How a three-helix minibinder was reshaped against an anti-sigma factor antagonist

The target was an anti-sigma factor antagonist from Planctomycetota, possibly a single domain of a longer protein. Proteins of this family help switch on bacterial transcription by tying up the anti-sigma factors that hold sigma factors back. Everything told here, structures and outcomes alike, was computed; nothing was tested at the bench.

Target sequence: MPTTITVIESADTFTHVQIIGPLDMAGVGAIDLKLTAATATRRKHTILDMTEVPFMASLGMGLLVQIARALTAREQRLILLTPSDTVAIAIRTSRLDTVMPIAESLEAAHGLLKA

The starting design was a small helical protein of 69 residues.

Starting design: MLTKESLKILLNMVKNAKPEDRKIVYKQMKGDGASEEFLEKLKKTDPNNKPEFVKLFKKEFKKQIKKLQ

Predicted structure:
């Protein structure tokens, strides 16, 4: 019921982490430390799977931007995998898709990591 | 509890949103736990009146910044 994360795959050059549930105030509070530990501290690229995220508020976007900036400082990327139309609109309206690019498939996400 | 980063994101969304997309801003503020008072003011604002909409948000932004400090 509460928002959770799960590590789908941990490889040498990337980690694939899935968020399950909304990234509203309650959801961000539930996972921010766990998500940061699974992503920003890992010294490798992050594919953040948004498939099961029905909604993301600005607190959620703020958390992801902080993770993206921590990764970028180490020449690593944060790629958002398959966000819903609603979440993608929020990301693009806030112009954050340049900071954390959106991929429509896992293949596309890996393509972005090679760029 | 809004952060400095989330407030910047909201301001950009308010500036970029088309009138038909003002529901996005409302949902964002509701999801962030904005007060019922602010949410009611936002609902009453003419979606075609962008200056009024931006003014209302900037007032709330200053209020939230005060709470942080």
């Amino acid at each position: 019921m509460p928002t959770t994360i799960t590590v789908i795959e941990s490889a040498d050059t990337f980690t694939h982490v899935q968020i399950i549930g909304p990234l509203d105030m309650a959801g961000v509070g539930a996972i921010d430390l766990k998500l940061t530990a699974a992503t920003a501290t890992r010294r490798k690229h992050t594919i953040l799977d948004m498939t099961e995220v029905p909604f993301m508020a600005s607190l959620g976007m703020g958390l992801l931007v902080q993770i993206a900036r921590a990764l970028t400082a180490r020449e690593q990327r944060l790629i958002l995998l398959t966000p819903s139309d609603t979440v993608a609109i929020a990301i693009r309206t806030s112009r954050l898709d340049t900071v954390m690019p959106i991929a429509e498939s896992l293949e596309a996400a890996h393509g972005l990591l090679k760029a | 509890m809004l952060t400095k980063e989330s407030l910047k994101i909201l301001l950009n969304m308010v500036k970029n949103a088309k009138p038909e997309d003002r529901k996005i801003v409302y949902k964002q503020m509701k999801g962030d736990g904005a007060s019922e008072e602010f949410l009611e003011k936002l609902k009453k604002t003419d979606p075609n009146n962008k200056p009024e909409f931006v003014k209302l948000f900037k007032k709330e932004f200053k209020k939230q910044i005060k709470k942080l400090q």

In the modelled complex, the binder laid its first two helices on the target. On helix 1, Glu5 formed a salt bridge with the target's Arg69, Ser6 and Leu10 lay against Ser58, and Ile9 reached Met61 and Leu96. Further along, Met13 sat among Met61, Ala90, Thr93 and Ser94, and Asn16 bonded to the backbone of Thr93. On helix 2, Ile24 met Ile89, Lys27 lay on Phe55, and Gln28 and Asp32 hydrogen-bonded to the loop and helix start around Met56, Ser58 and Leu59. Gly31 paired backbone to backbone with Met25. Leu2, in the loop before helix 1, rested on Leu59.

The first design carried L2D/Q28W. The old Leu2 covered the target's Leu59, while Gln28 hydrogen-bonded to the backbone of Met56 and Ser58 and lay on Ala57. According to the prediction, the pair made the binder far worse at holding the target, so the starting design remained the one to build on. The model gave no reliable placement for either new side chain. A likely reason is that an acid at position 2 suits nonpolar Leu59 poorly, though the two swaps cannot be separated.

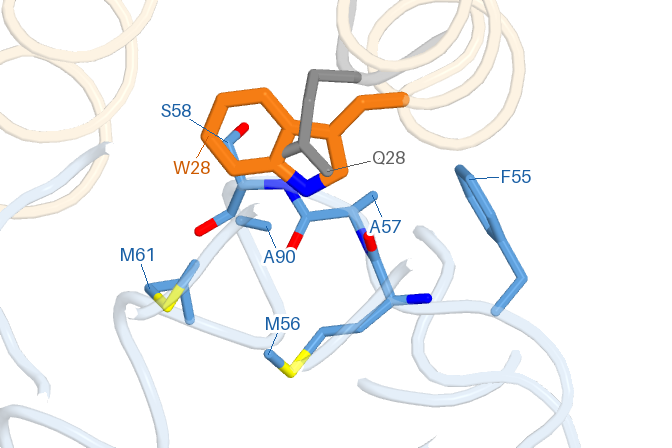
Close-up of Q28W, old side chain gray and new one orange, with the target's Phe55, Met56, Ala57, Ser58, Met61 and Ala90 in blue. The close-ups each come from a single predicted structure, whose polar contacts are dashed; a bond that most other predictions lack is treated as absent in the text.

S6R/G33I came next. Ser6, on helix 1, sat against the target's Ser58 and Leu59; Gly33, in the loop after helix 2, only grazed Met25. After S6R/G33I, the predicted affinity for the target was lower, and the best design so far was unchanged. Neither new residue could be placed with confidence. Both swaps put a much larger side chain where a very small one had been, and crowding is a plausible cause.

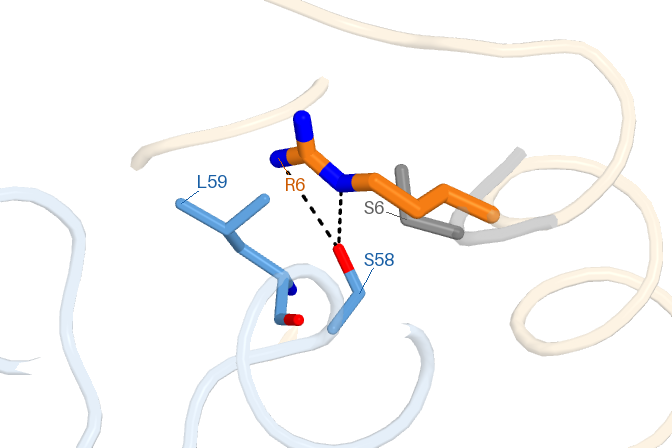
Close-up of S6R, with the target's Ser58 and Leu59.

The next design returned to position 2 and joined it to a helix 1 residue: L2E/I9M. Leu2 touched Leu59, and Ile9 touched Met61 and Leu96, all nonpolar residues of the target. For L2E/I9M, the model expected binding to fall steeply, and the design was dropped. The new contacts were left unresolved. Since Ile9 to Met keeps a nonpolar side chain, the charge of Glu2 beside Leu59 may be the greater problem, but the test did not isolate it.

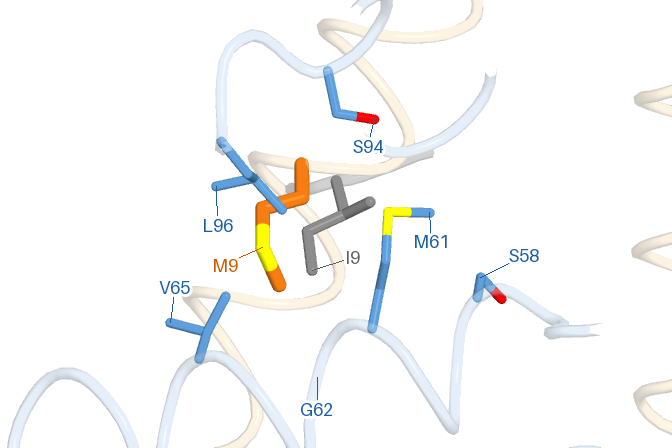
Close-up of I9M, with the target's Ser58, Met61, Gly62, Val65, Ser94 and Leu96.

M13F/N16Q altered the far end of helix 1. Met13 lay among Met61, Ala90, Thr93 and Ser94, and Asn16 bonded to the backbone of Thr93 while touching Thr93 and Arg95. Carrying M13F/N16Q, the complex was predicted to be about as stable as the best design so far, which was kept. Phe13 held on to Ala90 and Thr93 but lost Met61 and Ser94. Gln16 still touched Thr93, and exchanged the hydrogen bond there for one to Arg95. That exchange of one polar contact for another may explain the even result.

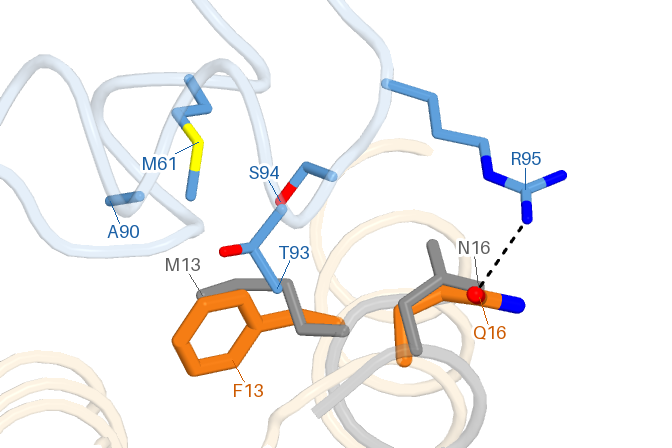
Close-up of M13F and N16Q, with the target's Met61, Ala90, Thr93, Ser94 and Arg95.

On helix 2, Q28A/D32Y replaced two hydrogen-bonding residues at once. Gln28 bonded to the backbone of Met56 and Ser58; Asp32 bonded to the backbone of Ser58 and Leu59 and to the side chain of Ser58. Relative to the best design so far, Q28A/D32Y was predicted to be strongly detrimental to binding the target, and it was not carried forward. The model settled on no arrangement for the new residues. Alanine's side chain cannot hydrogen-bond and tyrosine has no acid group, so the loss of polar contacts is a reasonable explanation.

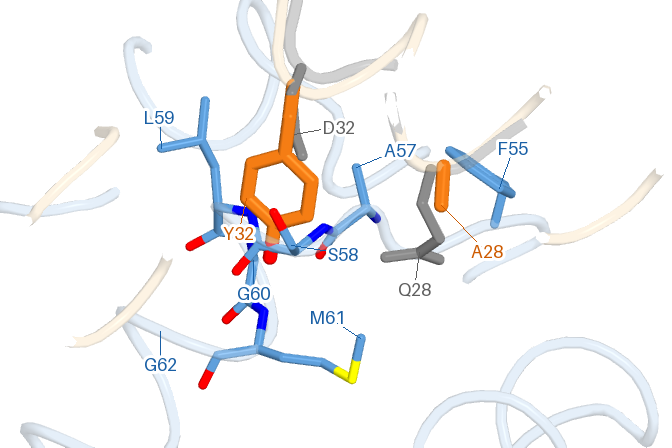
Close-up of Q28A and D32Y, the variant laid onto the earlier design's pose, with the target's Phe55, Ala57, Ser58, Leu59, Gly60, Met61 and Gly62.

I9T/L10W took neighboring residues on helix 1. Ile9 lay on Met61 and Leu96, and Leu10 on Ser58. According to the prediction, these swaps made the binder much worse at holding the target, and the best design so far stood. Again no dependable contacts emerged. Threonine is more polar than isoleucine, a poor match for Met61 and Leu96, and tryptophan is far bulkier than leucine; either could have contributed.

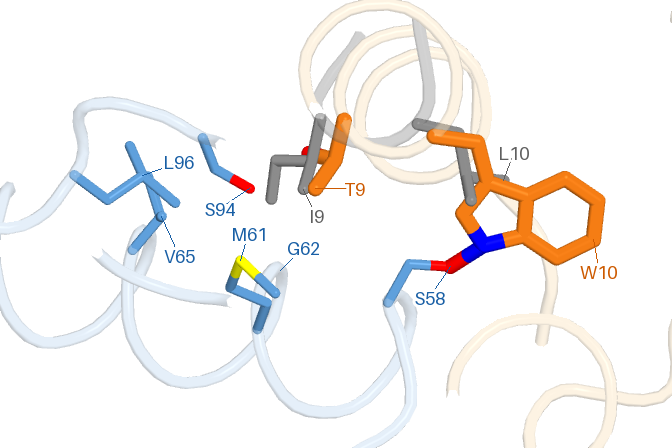
Close-up of I9T and L10W, with the target's Ser58, Met61, Gly62, Val65, Ser94 and Leu96.

I24M/D32Q changed helix 2 at two points. Ile24 touched the target's Ile89, and Asp32 made its hydrogen bonds to Ser58 and Leu59. After I24M/D32Q, the predicted affinity for the target was far lower, and the design was set aside. Where the new side chains would go remained unclear. Methionine is still nonpolar, whereas glutamine gives up the negative charge of Asp32, so the second swap is the more suspect, without being proven so.

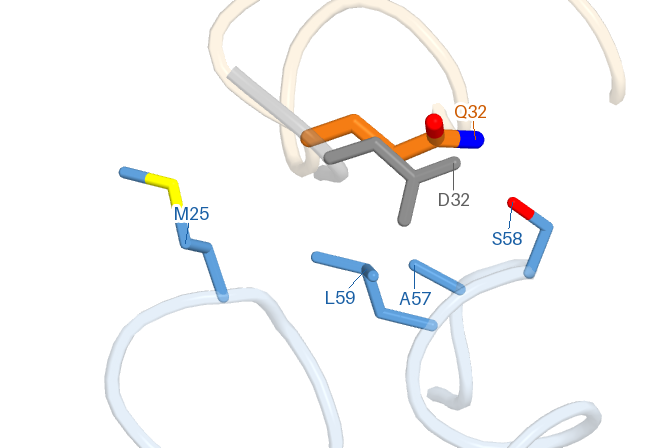
Close-up of D32Q, the variant laid onto the earlier design's pose, with the target's Met25, Ala57, Ser58 and Leu59.

Q28H/L42V paired an interface residue with one on helix 3. Gln28 held the backbone of Met56 and Ser58 and touched Ala57; Leu42 had no steady contact with the target. For Q28H/L42V, the model expected binding to fall, and the best design so far was retained. No trustworthy pose showed what His28 did. With Leu42 away from the interface, the exchange of Gln28 for a ring of different shape and polarity is the likelier cause.

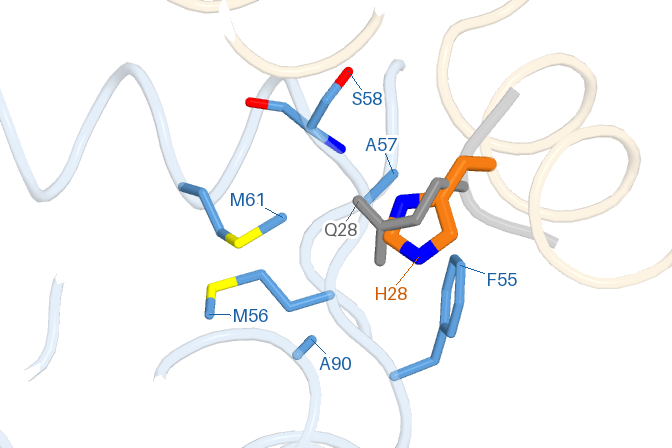
Close-up of Q28H, with the target's Phe55, Met56, Ala57, Ser58, Met61 and Ala90.

N12I/K27M/L42V made three changes. Asn12, on helix 1, just brushed Thr93 and Ser94; Lys27, on helix 2, lay on Phe55; Leu42 again had no steady contact. Carrying N12I/K27M/L42V, the complex was predicted to be more stable than the best design so far, and it took that place. Ile12 now rested firmly on Ser94, Met27 stayed on Phe55, and Val42 remained clear of the target, while Asn16 lost its touch on Arg95. The firmer contact at position 12 and a nonpolar partner for Phe55 may both have helped; the gain belongs to the three together.

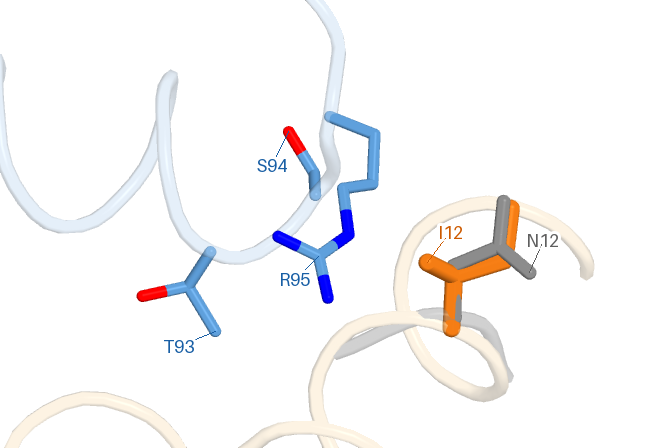
Close-up of N12I, with the target's Thr93, Ser94 and Arg95.

S6I/D32N was built on that design. Ser6 lay on Ser58 and Leu59, and its backbone hydrogen-bonded to Ser58; Asp32 kept its bonds to Ser58 and Leu59. Relative to the best design so far, S6I/D32N was predicted to be severely detrimental to binding the target, and it was rejected. The model could not fix either new side chain in place. Asparagine is close to aspartate in size but uncharged, which hints that the negative charge matters, though the bulkier Ile6 clouds the reading.

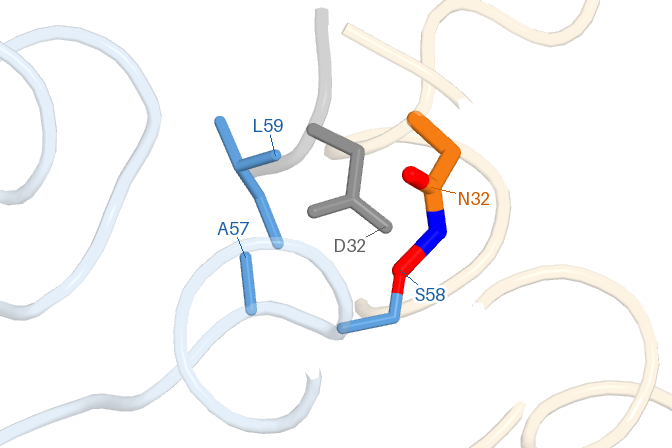
Close-up of D32N, with the target's Ala57, Ser58 and Leu59.

M1S/I12T came back to position 12. Met1, at the start of the chain, skimmed Met25 and Leu59, and Ile12 rested on Ser94. According to the prediction, M1S/I12T made the binder better at holding the target, so it became the best design so far. Ser1 still only skimmed the same two residues, and Thr12 kept the contact with Ser94. Threonine's hydroxyl may suit the polar Ser94 better than isoleucine did, though Ser1 could share the credit.

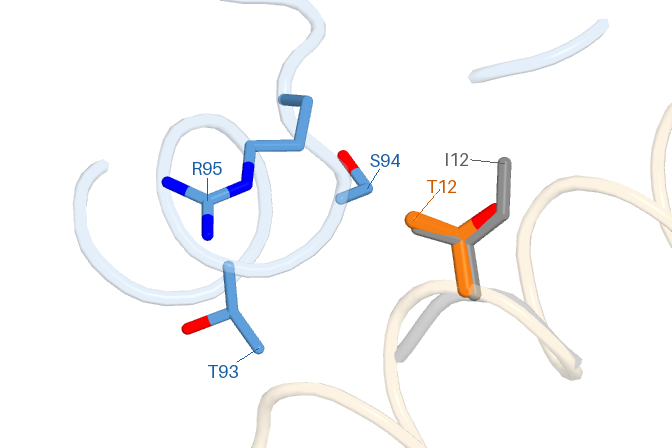
Close-up of I12T, with the target's Thr93, Ser94 and Arg95.

E5L/M13F altered two positions on helix 1. Glu5 formed the salt bridge with Arg69, and Met13 touched Met61, Ala90, Thr93 and Ser94. After E5L/M13F, the predicted affinity for the target was higher, and the design was carried forward. Leu5 now lay on Gly62 and Val65, and Phe13 on Ala90 and Thr93. Some contacts were lost: Leu10 left Ser58, and Gln28 gave up its hydrogen bonds to Met56 and Ser58. A nonpolar Leu5 against Val65 may have outweighed these losses and that of the salt bridge, but the two swaps were not separated here.

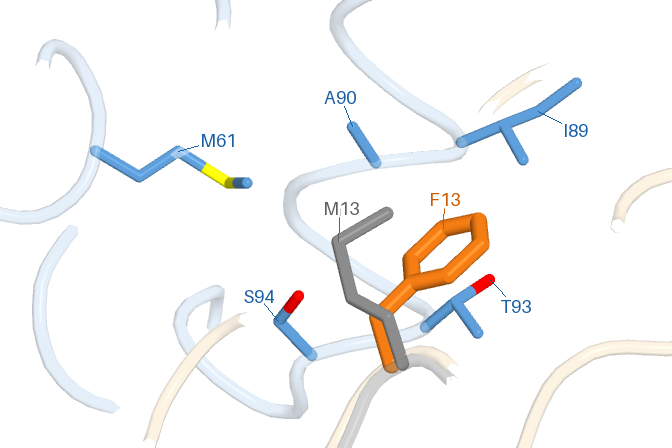
Close-up of M13F, with the target's Met61, Ile89, Ala90, Thr93 and Ser94.

L5S/Q28F tested the new Leu5 along with position 28. Leu5 lay on Gly62 and Val65, and Gln28 now touched only Ala57. For L5S/Q28F, the model expected binding to fall, and the best design so far held its place. Ser5 merely grazed Gly62. Phe28 spread over Met56, Ala57, Met61 and Ala90, while Asp21, on helix 2, came away from Ile89. The added contacts of Phe28 did not rescue the design, perhaps because Ser5 is too small and polar to replace leucine against Val65.

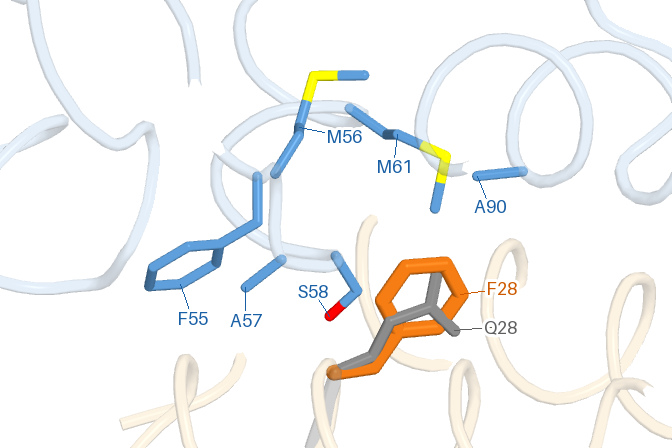
Close-up of Q28F, with the target's Phe55, Met56, Ala57, Ser58, Met61 and Ala90.

L5H/T12H placed two histidines on helix 1. Leu5 covered Gly62 and Val65, and Thr12 sat on Ser94. Carrying L5H/T12H, the complex was predicted to be far less stable than the best design so far, and it went no further. His5 touched the same two residues as leucine had, but His12 lost Ser94 and only brushed Thr93, and Asn16 lost both its hydrogen bond and its contact with Thr93. Histidine's bulk at position 12 may have disturbed this end of the helix.

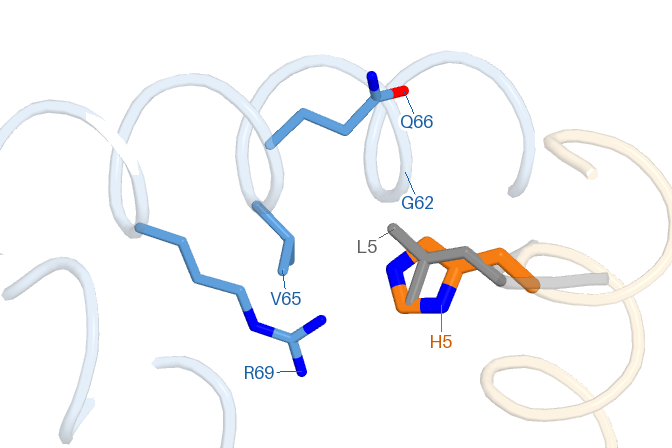
Close-up of L5H, with the target's Gly62, Val65, Gln66 and Arg69.

N16H/D32Q changed two polar anchors, one on each helix. Asn16 bonded to the backbone of Thr93, and Asp32 to Ser58 and the backbone of Leu59, while also lying on Ala57. Relative to the best design so far, N16H/D32Q was predicted to be highly detrimental to binding the target, and it was discarded. His16 moved over to Arg95 and left Thr93. Gln32 kept a hydrogen bond to the side chain of Ser58 but lost those to the backbone. The loss of polar anchoring at both sites fits the result.

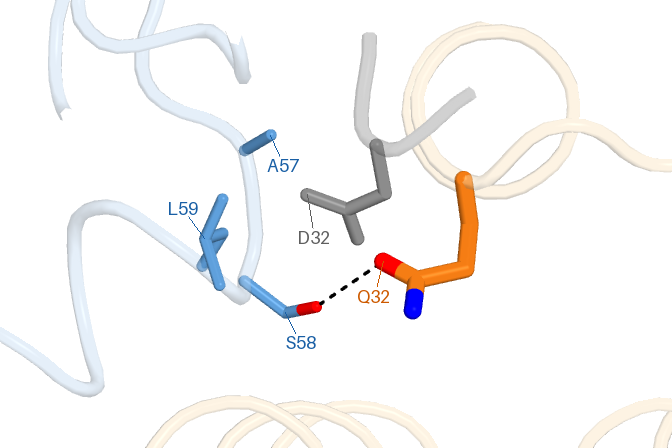
Close-up of D32Q, with the target's Ala57, Ser58 and Leu59.

F13M/N16Y restored the original methionine at position 13 and put a tyrosine at 16. Phe13 touched Ala90 and Thr93, and Asn16 held Thr93. According to the prediction, F13M/N16Y made the binder worse at holding the target, and the best design so far stayed in place. Met13 regained Ser94, Ile9 touched Ser58, and Gln28 recovered its bonds to Met56 and Ser58. Against that, Tyr16 left Thr93 for Arg95, Asp21 lost Ile89, and Ile24 lost Thr86. The lost hydrogen bond to Thr93 may have weighed most.

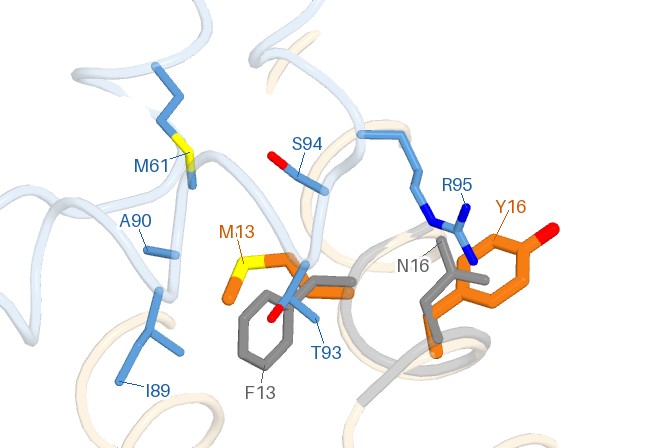
Close-up of F13M and N16Y, with the target's Met61, Ile89, Ala90, Thr93, Ser94 and Arg95.

T3R/S6A/K8E changed the start of the binder. Thr3 skimmed Leu59, Ser6 lay on Ser58 and Leu59, and Lys8 had no steady contact. After T3R/S6A/K8E, the predicted affinity for the target was about the same, and the best design so far was not replaced. Arg3 still skimmed Leu59, Ala6 kept both of serine's contacts, and Glu8 stayed clear of the target. Alanine is as compact as serine, which may be why position 6 tolerated it.

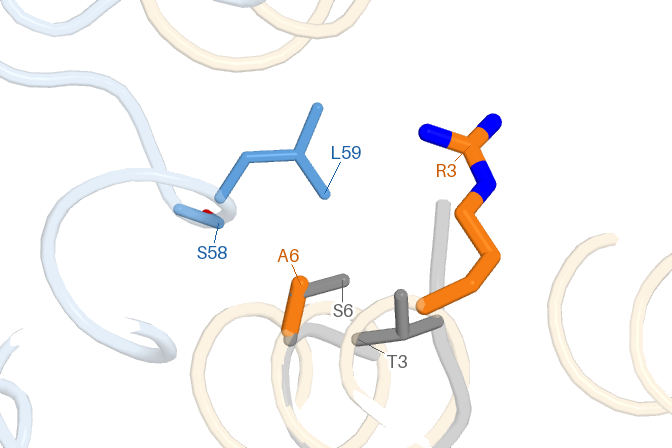
Close-up of T3R and S6A, with the target's Ser58 and Leu59.

The overall best was therefore the design reached with E5L/M13F, which also carried M1S, N12T, K27M and L42V relative to the start. It was predicted to bind far better than the starting design, with a confidently modelled interface.

Overall best design: SLTKLSLKILLTFVKNAKPEDRKIVYMQMKGDGASEEFLEKVKKTDPNNKPEFVKLFKKEFKKQIKKLQ

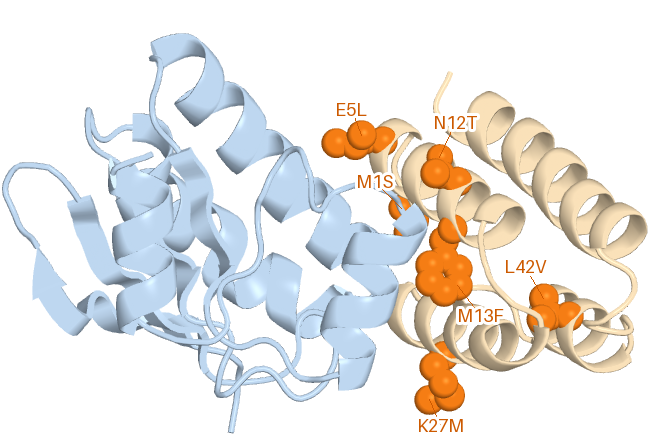
The whole final complex, target pale blue and binder pale orange, with the side chains that differ from the start shown as orange spheres.

Taken together, the predictions favor a binder that sets two helices on this target and matches each patch with its own chemistry. Position 5 does best with a nonpolar leucine over Gly62 and Val65; serine and histidine there both came in losing pairs. Position 6 wants something small, since alanine was tolerated while arginine and isoleucine came with losses. Ile9 is best left alone beside Met61 and Leu96. Position 12 favors a modest side chain that rests on Ser94, with threonine the best seen and histidine a poor choice. Position 13 accepts methionine or phenylalanine.

The polar anchors deserve the most care. Asp32 appears to need its acid: tyrosine, asparagine and glutamine all accompanied large predicted losses, though always with a second swap. Asn16 looks valuable for its hold on Thr93; glutamine passed without harm, but histidine and tyrosine did not. Gln28 is best kept, as no replacement came with a gain, even one that made more contacts. Met27 suits Phe55, and position 2 should not carry an acid near Leu59. Above all, the predictions advise against bulk where the fit is tight, charge against nonpolar residues, and judging a swap by its number of contacts alone.